# One Antibody, One Small Domain: What the Interface Asks For

Let's begin with the surface. Our binder, an antibody Fv, covers a patch of mixed character: two helices offering small nonpolar side chains among charged ones, an edge of strand, and a proline-containing loop. VH lies mostly over the helices and the chain's end, VL mostly over the loop.

The target is a phage ABA sandwich domain-containing protein from an unclassified Novosphingobium, and the sequence shown may be just one domain of it.

Target: MSDTRQALEEAFKAIYPEPSREWETWDGARIAEQREEDKASFMRWNDWRICKEARFRRFLDAEAWTDAAMCLVPESHRIVTLTEHVDRGGWYVKLAVHSPHKALPAVEAPTLALALAQACLKARENGDG

Starting binder, VH then VL: VH: QVQLLESGAVLARPGTSVKISCKASGFDIRFKTMHWVKQRPGQGLEWIGGNLALDGYTMYDPKFQGRVTITADTSTSTVFMELSSLRSEDTAVYYCAREINYHLAYWGQGTLVTVSS VL: DIQMTQSPSSLSASVGDRVTITCKASQDIHGNLSWYQQKPEKAPKSLIYYADTLVDGVPSRFSGSGSGTDYTLTISSLQPEDFATYYCLQNDDSPPTFGGGTKVEIK

Structure prediction before any mutation:
Amino acid sequence: MSDTRQALEEAFKAIYPEPSREWETWDGARIAEQREEDKASFMRWNDWRICKEARFRRFLDAEAWTDAAMCLVPESHRIVTLTEHVDRGGWYVKLAVHSPHKALPAVEAPTLALALAQACLKARENGDG
Amino acid sequence: QVQLLESGAVLARPGTSVKISCKASGFDIRFKTMHWVKQRPGQGLEWIGGNLALDGYTMYDPKFQGRVTITADTSTSTVFMELSSLRSEDTAVYYCAREINYHLAYWGQGTLVTVSS
Amino acid sequence: DIQMTQSPSSLSASVGDRVTITCKASQDIHGNLSWYQQKPEKAPKSLIYYADTLVDGVPSRFSGSGSGTDYTLTISSLQPEDFATYYCLQNDDSPPTFGGGTKVEIK
Repeated sequence: MSDTRQALEEAFKAIYPEPSREWETWDGARIAEQREEDKASFMRWNDWRICKEARFRRFLDAEAWTDAAMCLVPESHRIVTLTEHVDRGGWYVKLAVHSPHKALPAVEAPTLALALAQACLKARENGDG
Repeated sequence: QVQLLESGAVLARPGTSVKISCKASGFDIRFKTMHWVKQRPGQGLEWIGGNLALDGYTMYDPKFQGRVTITADTSTSTVFMELSSLRSEDTAVYYCAREINYHLAYWGQGTLVTVSS
Repeated sequence: DIQMTQSPSSLSASVGDRVTITCKASQDIHGNLSWYQQKPEKAPKSLIYYADTLVDGVPSRFSGSGSGTDYTLTISSLQPEDFATYYCLQNDDSPPTFGGGTKVEIK
């Protein structure tokens, strides 16, 4: 149970990392042109992230592992399959991208919360190296 | 940059065990599924298992269940595969690979394990 | 387990030929299929994922298609560096399974 909390916390940090302050270290000409618009965009995103983290942590504190894991699901995705795997044990989860609809590979884990976390980590990798 | 560096070739006797390593750099192995793939000389590719270090969960192909153990050490950024009760058909190259976007995007150079009497 | 039947097991072709390799899954895999190229003594290299998405840096002469159970890798104009063995991999369901491979040889 404490291992589940730790895994969920680390997954959240990986999926919703604290924003980089790279815009403060950009060259002077570039920073002058983009600074106010970049700051506004950053503040909106960071406010959203803080609210999402607060919900997530409330579920963690309540030991509502599945509800906490649901907070990890990106807005661009939905759960299309969620089943306890009777013969093999554990949980089976499939996500899909909304638009256009694309079913993603199944993920399996010992618990539903961990299956969701793993699925969300993979979904976050879209286009990344 | 992402790199996967596997341990060196191993010559082993039947009935013994071997443990090979895959050192990762350029990413956090806790959040990426790491896979092991077997290839016998002149043969095709065969999936062995996959591990996500975040939760310690490892999946294995049933053909290898009970003889293979995949583990990870996040402090050294290294994934391990241990194969026990070695037989001649275990002679193969063993690859580690990192999954990104649901495909095996990065591969180690392979570790040759030779099992001979 | 999902069985992947890859055909042909080998083929001979000339530079400039159009080459087609197929993989058939024992059940619907929803486009969750990737293609790999392997040259002798080398690790496999990823070419295509999601059935038809080209990995960055892979030449545009490579393309993938298919849905359901039937998938195809096409090389539109074979080049000398394309003589290799090709594998498909499904990961729609566990365990992931490779096709048997297709060796593309110079005619």

Numbering simply runs along each chain as shown, not by an antibody scheme. Everything here is modelled: the structures are computed, and each effect on binding comes from a calculated interface score, not from an experiment.

At the start, VH Phe31 and Leu54 lie against the target's helices, and VH Tyr57 covers its Glu108, Ala109 and Pro110. VH Glu99 forms a salt bridge with the target's Lys122. In VL, Asp92 pairs with the target's Lys94, while Asn32 and Asn91 rest on its Pro105. This design is our first parent. Each trial changes the current parent, and I'll say when an edit is carried forward. Try to guess each result before I give it.

## VL p.Ser94Arg

The first trial's edit is in CDR-L3. VL Ser94 makes only light contact with the target's Glu108, and arginine brings length and positive charge.

In the p.Ser94Arg variant, the interaction with the target is predicted to be weakened, and by a wide margin. The parent stays. The model finds no binding pose it can trust, so there are no new contacts to read. Perhaps the much larger side chain simply doesn't fit here, even with an acid nearby.

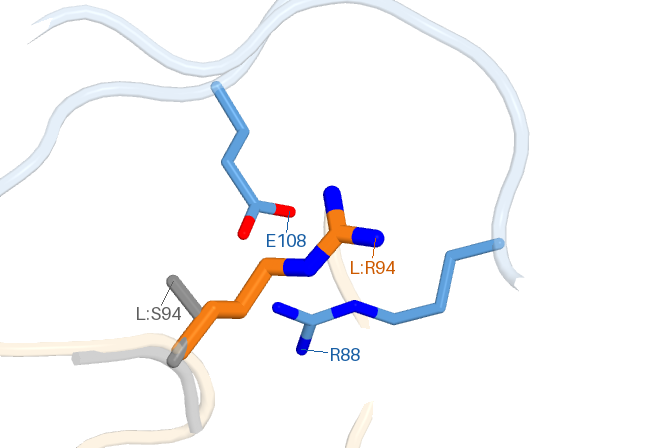
VL p.Ser94Arg laid onto the earlier design's pose, with the old side chain in gray, the new one in orange, and the target's Arg88 and Glu108 in blue. In every panel, a dashed line is a polar contact in that particular model; the text counts only contacts that most of the models share.

## VL p.Asn32Val

Now CDR-L1. VL Asn32 sits against the target's Pro105. Valine is similar in size but has no polar group.

When you put p.Asn32Val into the binder, predicted affinity for the target falls, again by a lot. The parent is unchanged. No reliable pose emerges, so the contacts can't tell us why; lost polarity is one possibility to keep in mind.

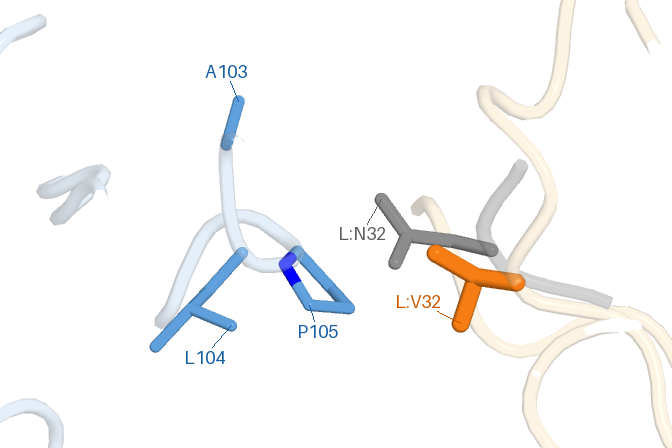
VL p.Asn32Val beside the target's Ala103, Leu104 and Pro105.

## VH p.Tyr57Leu

Over to CDR-H2, where VH Tyr57 spreads across the target's Glu108, Ala109 and Pro110. The edit keeps a nonpolar side chain but removes the aromatic ring.

As long as p.Tyr57Leu is included, the binder is expected to underperform the parent badly, so we don't keep it. Once more the model offers no dependable pose. My inference is that leucine is too small to replace the broad ring.

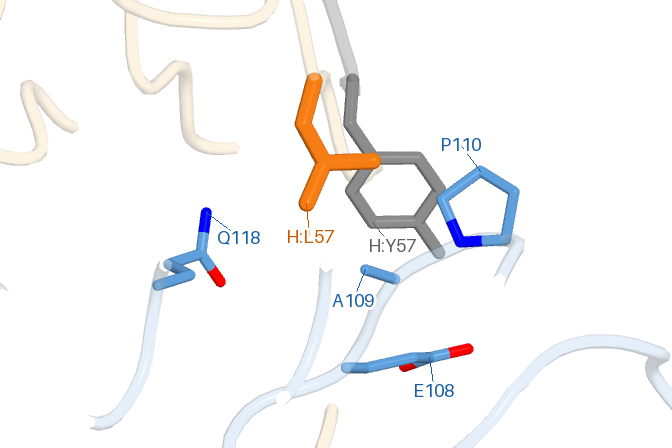
VH p.Tyr57Leu with the target's Glu108, Ala109, Pro110 and Gln118.

## VH p.Ile100Arg

In CDR-H3, VH Ile100 grazes the target's Glu125 and Asp128, two acids near the end of its chain. The edit puts a positive charge there.

Predicted binding to the target after p.Ile100Arg: improved, tentatively. The gain is clear, and this variant becomes the new parent. The Arg100 side chain hydrogen-bonds to the backbone of the target's Gly129. Elsewhere, VH Lys32 gains a salt bridge with Asp128 and VH Glu99 packs against Lys122, while the VH Asn101 backbone loses its hydrogen bond to Glu125. A positive charge probably suits this acidic end better than isoleucine does.

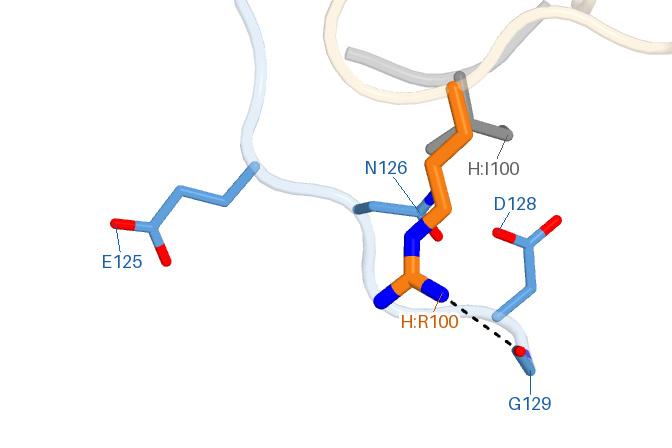
VH p.Ile100Arg near the target's Glu125, Asn126, Asp128 and Gly129.

## VL p.His30Phe

With Arg100 in the parent, we return to CDR-L1. VL His30 has only slight contact with the target's Lys94 and Ala103. Phenylalanine is aromatic too, but nonpolar.

By prediction, p.His30Phe is neutral for binding: about level with the parent, which stays as it is. The new side chain has the same slight contacts as the old one, which probably explains why so little changes.

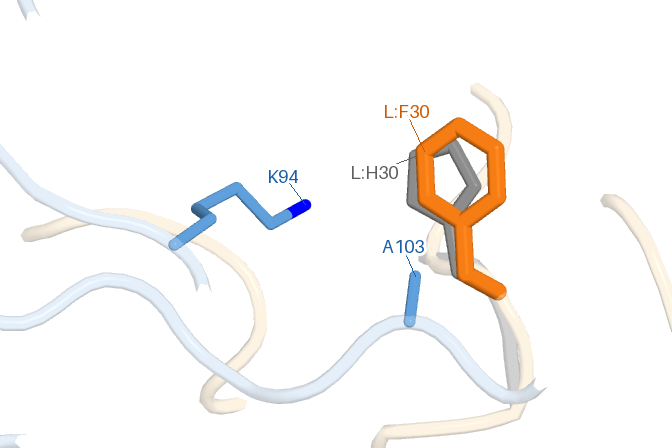
VL p.His30Phe beside the target's Lys94 and Ala103.

## VH p.Tyr57Ile

Back to VH Tyr57, still resting on the target's Glu108, Ala109 and Pro110. This time the replacement is isoleucine.

Here's my read on p.Tyr57Ile: probably a loss in affinity, going by the prediction. It is a plain loss, though not as severe as leucine's, and the edit is dropped. Isoleucine touches Pro110 and Leu114 but gives up Glu108 and Ala109. Both trials here fit the same inference: a smaller, non-aromatic side chain can't cover what tyrosine covers.

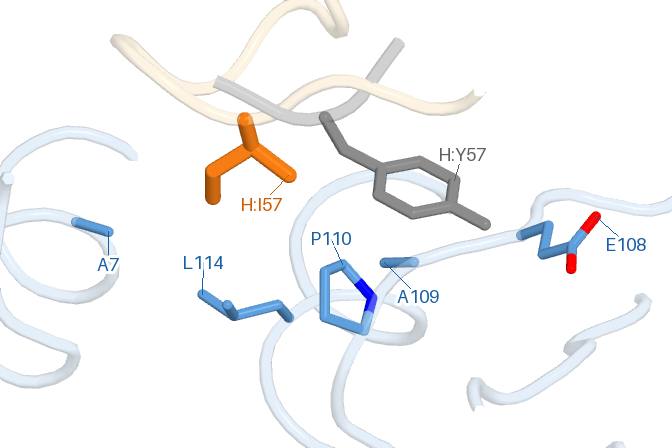
VH p.Tyr57Ile with the target's Ala7, Glu108, Ala109, Pro110 and Leu114.

## VH p.Thr33Pro

In CDR-H1, VH Thr33 lightly touches the target's Gln118 and Lys122. The edit swaps a small polar residue for a rigid one.

In the p.Thr33Pro variant, the interaction with the target is predicted to be much weakened, and the parent stands. There is no trustworthy pose to inspect. Proline restricts the backbone, so it may disturb the loop, but that is only an inference.

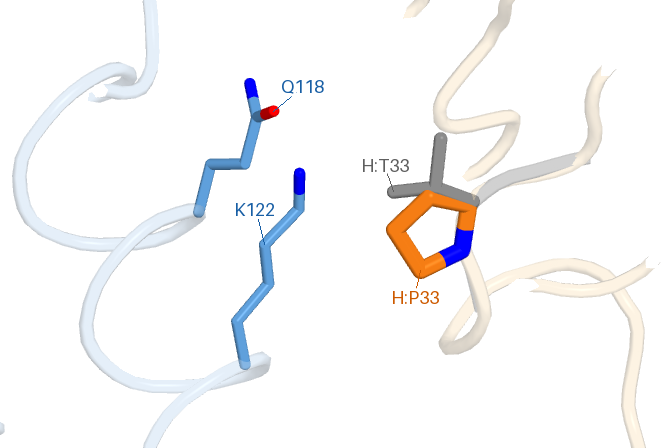
VH p.Thr33Pro laid onto the earlier design's pose, with the target's Gln118 and Lys122.

## VL p.Asn91Glu

VL Asn91, in CDR-L3, packs against the target's Pro105. Glutamate is longer and negatively charged.

When you put p.Asn91Glu into the binder, predicted affinity for the target falls steeply. We keep the parent. Glu91 has only faint contact with Pro105 and Ala106. VL His30 gains a hydrogen bond to the target's Lys94, but VH Glu99 no longer packs on Lys122. A charged group is likely a poor match for nonpolar Pro105.

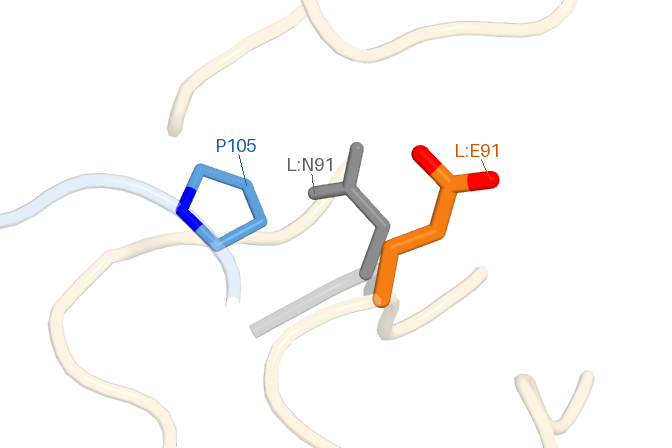
VL p.Asn91Glu beside the target's Pro105.

## VL p.Asn32Leu

We revisit VL Asn32. In the current parent its side chain hydrogen-bonds to the backbone of the target's Ala103 and still packs on Pro105. Leucine can offer only nonpolar contact.

As long as p.Asn32Leu is included, the binder is predicted to fall far behind the parent, so it goes no further. Leucine touches Ala103, Leu104 and Pro105, but the hydrogen bond is gone. VL Tyr50 also loses its packing on Leu104, and VH Glu99 its packing on Lys122. The lost polarity may matter, so let's see whether that idea survives another variant.

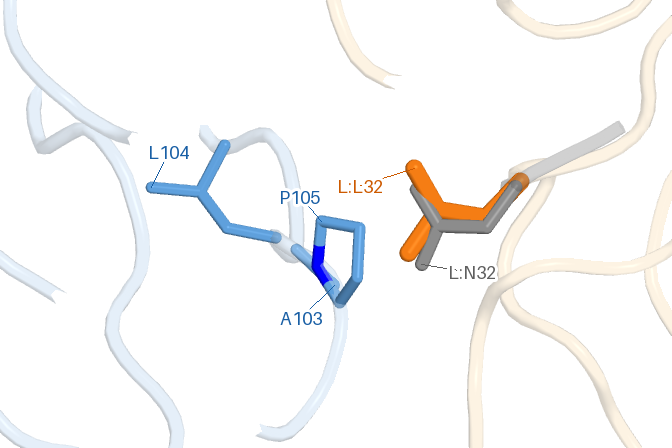
VL p.Asn32Leu with the target's Ala103, Leu104 and Pro105.

## VL p.Asn32Tyr

Same position, same starting contacts. Tyrosine is much bigger than asparagine, but it has a polar group.

Predicted binding to the target after p.Asn32Tyr: reduced, tentatively, though the computed drop is large. The parent holds its place. Tyr32 keeps the hydrogen bond to Ala103's backbone and packs on both Leu104 and Pro105. VH Asp55 even gains a hydrogen bond to Gln118. Against that, VH Tyr102 loses its hydrogen bond to Ala123's backbone, VH Glu99 its packing on Lys122, and VL Tyr50 its packing on Leu104. So a missing hydrogen bond can't explain all three failures at this position, and the contacts give no single cause.

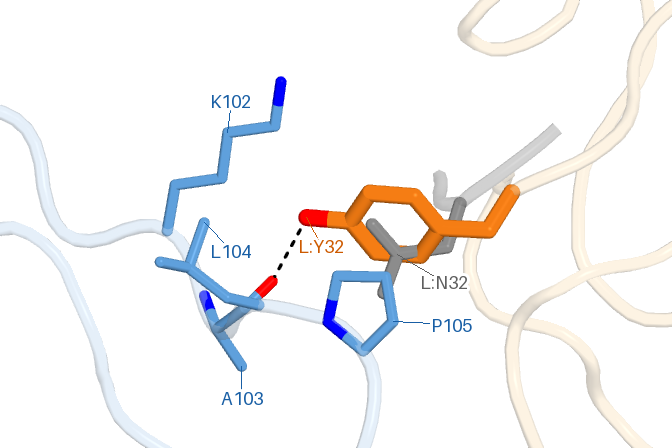
VL p.Asn32Tyr with the target's Lys102, Ala103, Leu104 and Pro105.

## VH p.Phe31Arg

In CDR-H1, VH Phe31 nestles against the target's Glu10, Ala14 and Leu121. The edit trades an aromatic ring for a positive charge.

By prediction, p.Phe31Arg is strongly unfavorable for binding, and the parent remains. The model reaches no confident placement. Glu10 might seem to welcome arginine, but the charge probably sits badly beside nonpolar Ala14 and Leu121.

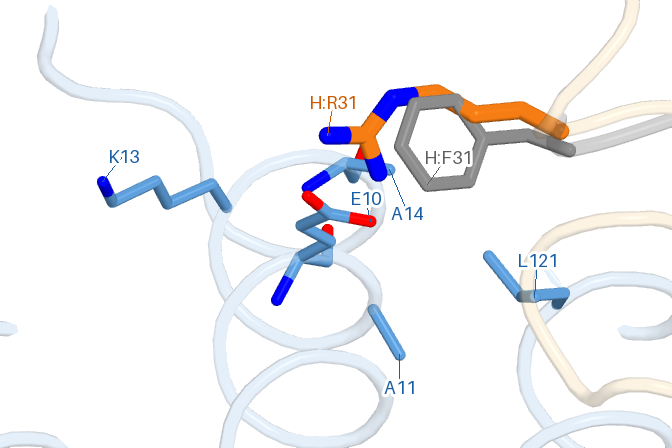
VH p.Phe31Arg laid onto the earlier design's pose, with the target's Glu10, Ala11, Lys13, Ala14 and Leu121.

## VH p.Leu52Asp

VH Leu52, in CDR-H2, packs on the target's Gln118. Aspartate is smaller and negatively charged.

Here's my read on p.Leu52Asp: probably a gain in affinity, as the model sees it. The improvement is clear, and Asp52 joins Arg100 in the parent. Asp52 still packs on Gln118. Around it, VH Thr33 gains a hydrogen bond to Lys122, VH Asp55 gains one to Gln118, and the VH Asn101 backbone regains its bond to Glu125. VL Tyr50 loses its packing on Leu104. A polar side chain plausibly suits polar Gln118 better than leucine does.

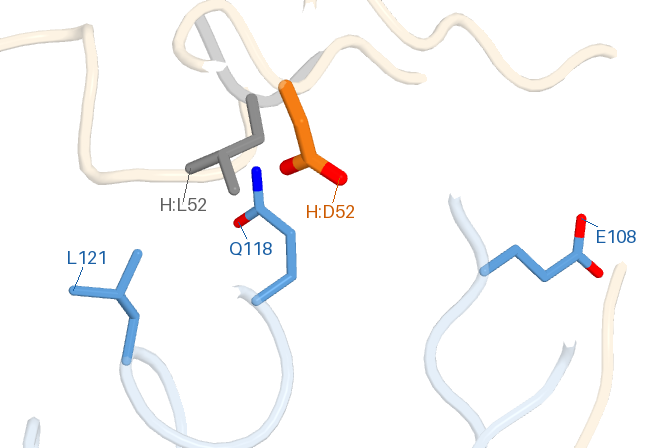
VH p.Leu52Asp with the target's Glu108, Gln118 and Leu121.

## VH p.Leu54Ile

Two residues along, VH Leu54 packs on the target's Ala7 and Glu10. Isoleucine has the same size and greasiness, but a different shape.

In the p.Leu54Ile variant, the interaction with the target is predicted to be weakened, plainly but not drastically. The parent is kept. Ile54 touches Ala7 and Ala11 and leaves Glu10. VH Thr33 and Asp52 each gain a hydrogen bond to Gln118, while VH Asp55 loses its own, and VH Arg100 loses one to Asp128's backbone. Shape may be what counts here.

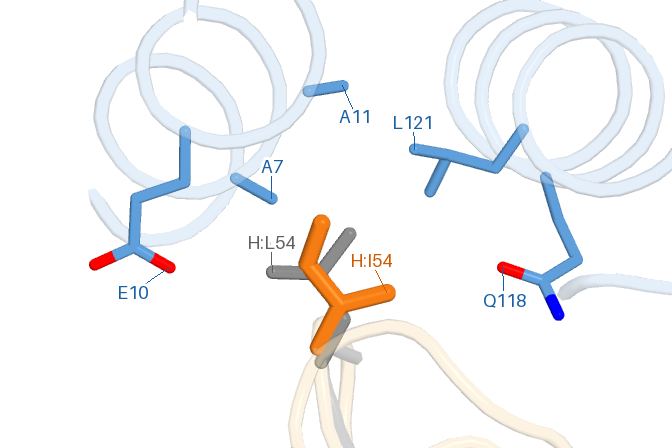
VH p.Leu54Ile with the target's Ala7, Glu10, Ala11, Gln118 and Leu121.

## VH p.Leu54Val

The same leucine, with the same contacts, now becomes the smaller valine.

When you put p.Leu54Val into the binder, predicted affinity for the target falls, again by a plain amount. The parent survives. Val54 packs on Ala7 and Leu121, and contact with Glu10 is lost here too. VH Arg98 gains a salt bridge with Glu125, but hydrogen bonds from VH Thr33, Arg100 and Asn101 disappear. Neither replacement reproduces leucine's fit, which is probably the common thread.

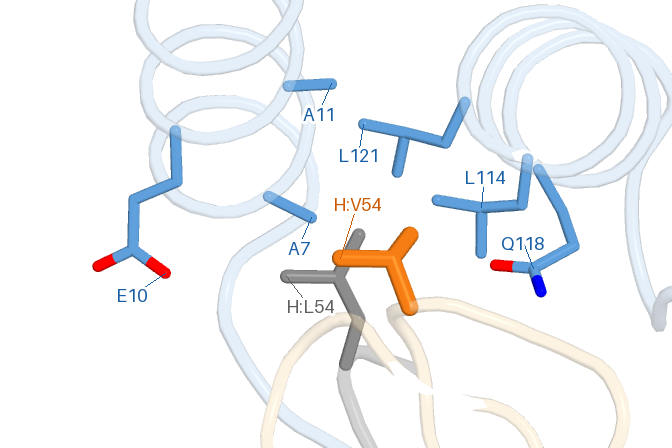
VH p.Leu54Val with the target's Ala7, Glu10, Ala11, Leu114, Gln118 and Leu121.

## VH p.Asp55Ile

Next door, VH Asp55 packs on the target's Leu114 and hydrogen-bonds to Gln118. The edit gives up that bond and a negative charge for a larger nonpolar side chain.

As long as p.Asp55Ile is included, the binder is predicted to outbind the parent, by a clear margin, so the edit is carried forward. Ile55 packs on Ala109, Leu114 and Gln118. VH Asp52 gains a hydrogen bond to Gln118, and VH Leu54 reaches Ala11. VH Arg100 loses its hydrogen bond to Asp128's backbone. A nonpolar side chain likely suits Leu114 and Ala109 better than an acid does.

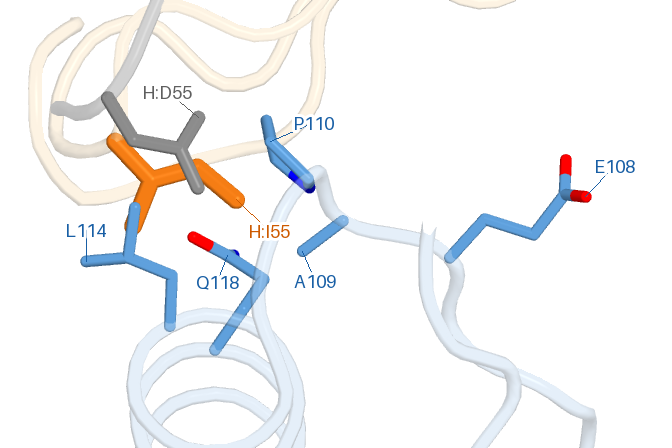
VH p.Asp55Ile with the target's Glu108, Ala109, Pro110, Leu114 and Gln118.

## Where the Design Ends Up

The best design carries three edits, all in VH: p.Ile100Arg, p.Leu52Asp and p.Asp55Ile. It is predicted to bind far better than the starting design.

Final binder, VH then VL: VH: QVQLLESGAVLARPGTSVKISCKASGFDIRFKTMHWVKQRPGQGLEWIGGNDALIGYTMYDPKFQGRVTITADTSTSTVFMELSSLRSEDTAVYYCARERNYHLAYWGQGTLVTVSS VL: DIQMTQSPSSLSASVGDRVTITCKASQDIHGNLSWYQQKPEKAPKSLIYYADTLVDGVPSRFSGSGSGTDYTLTISSLQPEDFATYYCLQNDDSPPTFGGGTKVEIK

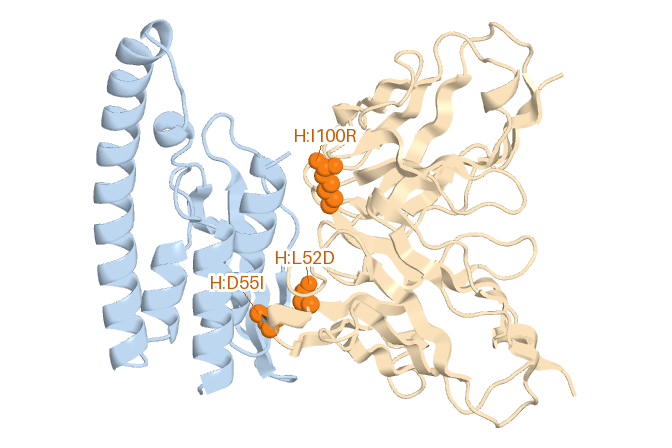
The whole final complex, with the target in pale blue, the binder in pale orange, and the side chains that differ from the start as orange spheres.

## What This Target Wants

On the helical side, the predictions favor a nonpolar surface in VH with one polar break. Phe31 and Tyr57 are best left aromatic, Leu54 best left as leucine, and position 55 does better nonpolar, facing Leu114 and Ala109. Position 52 is the break: aspartate beside Gln118 beats leucine.

Near the target's acidic end, arginine at VH 100 is favored, though no other replacement was tried there. VH Glu99 and VL Asp92 face the target's Lys122 and Lys94 with matching opposite charge. They look worth keeping, but neither was tested by an edit.

Over the proline loop, the predictions favor leaving VL Asn32 and Asn91 alone. Position 32 rejects valine, leucine and tyrosine alike, for reasons the contacts don't settle. VL His30 looks more tolerant, at least of phenylalanine.

What to avoid, then: charge pressed against nonpolar patches, as at VH 31 and VL 91; arginine at VL 94; proline at VH 33; and trimming a side chain that already fills its place. And remember that a new contact is no guarantee: several losing variants gained some too.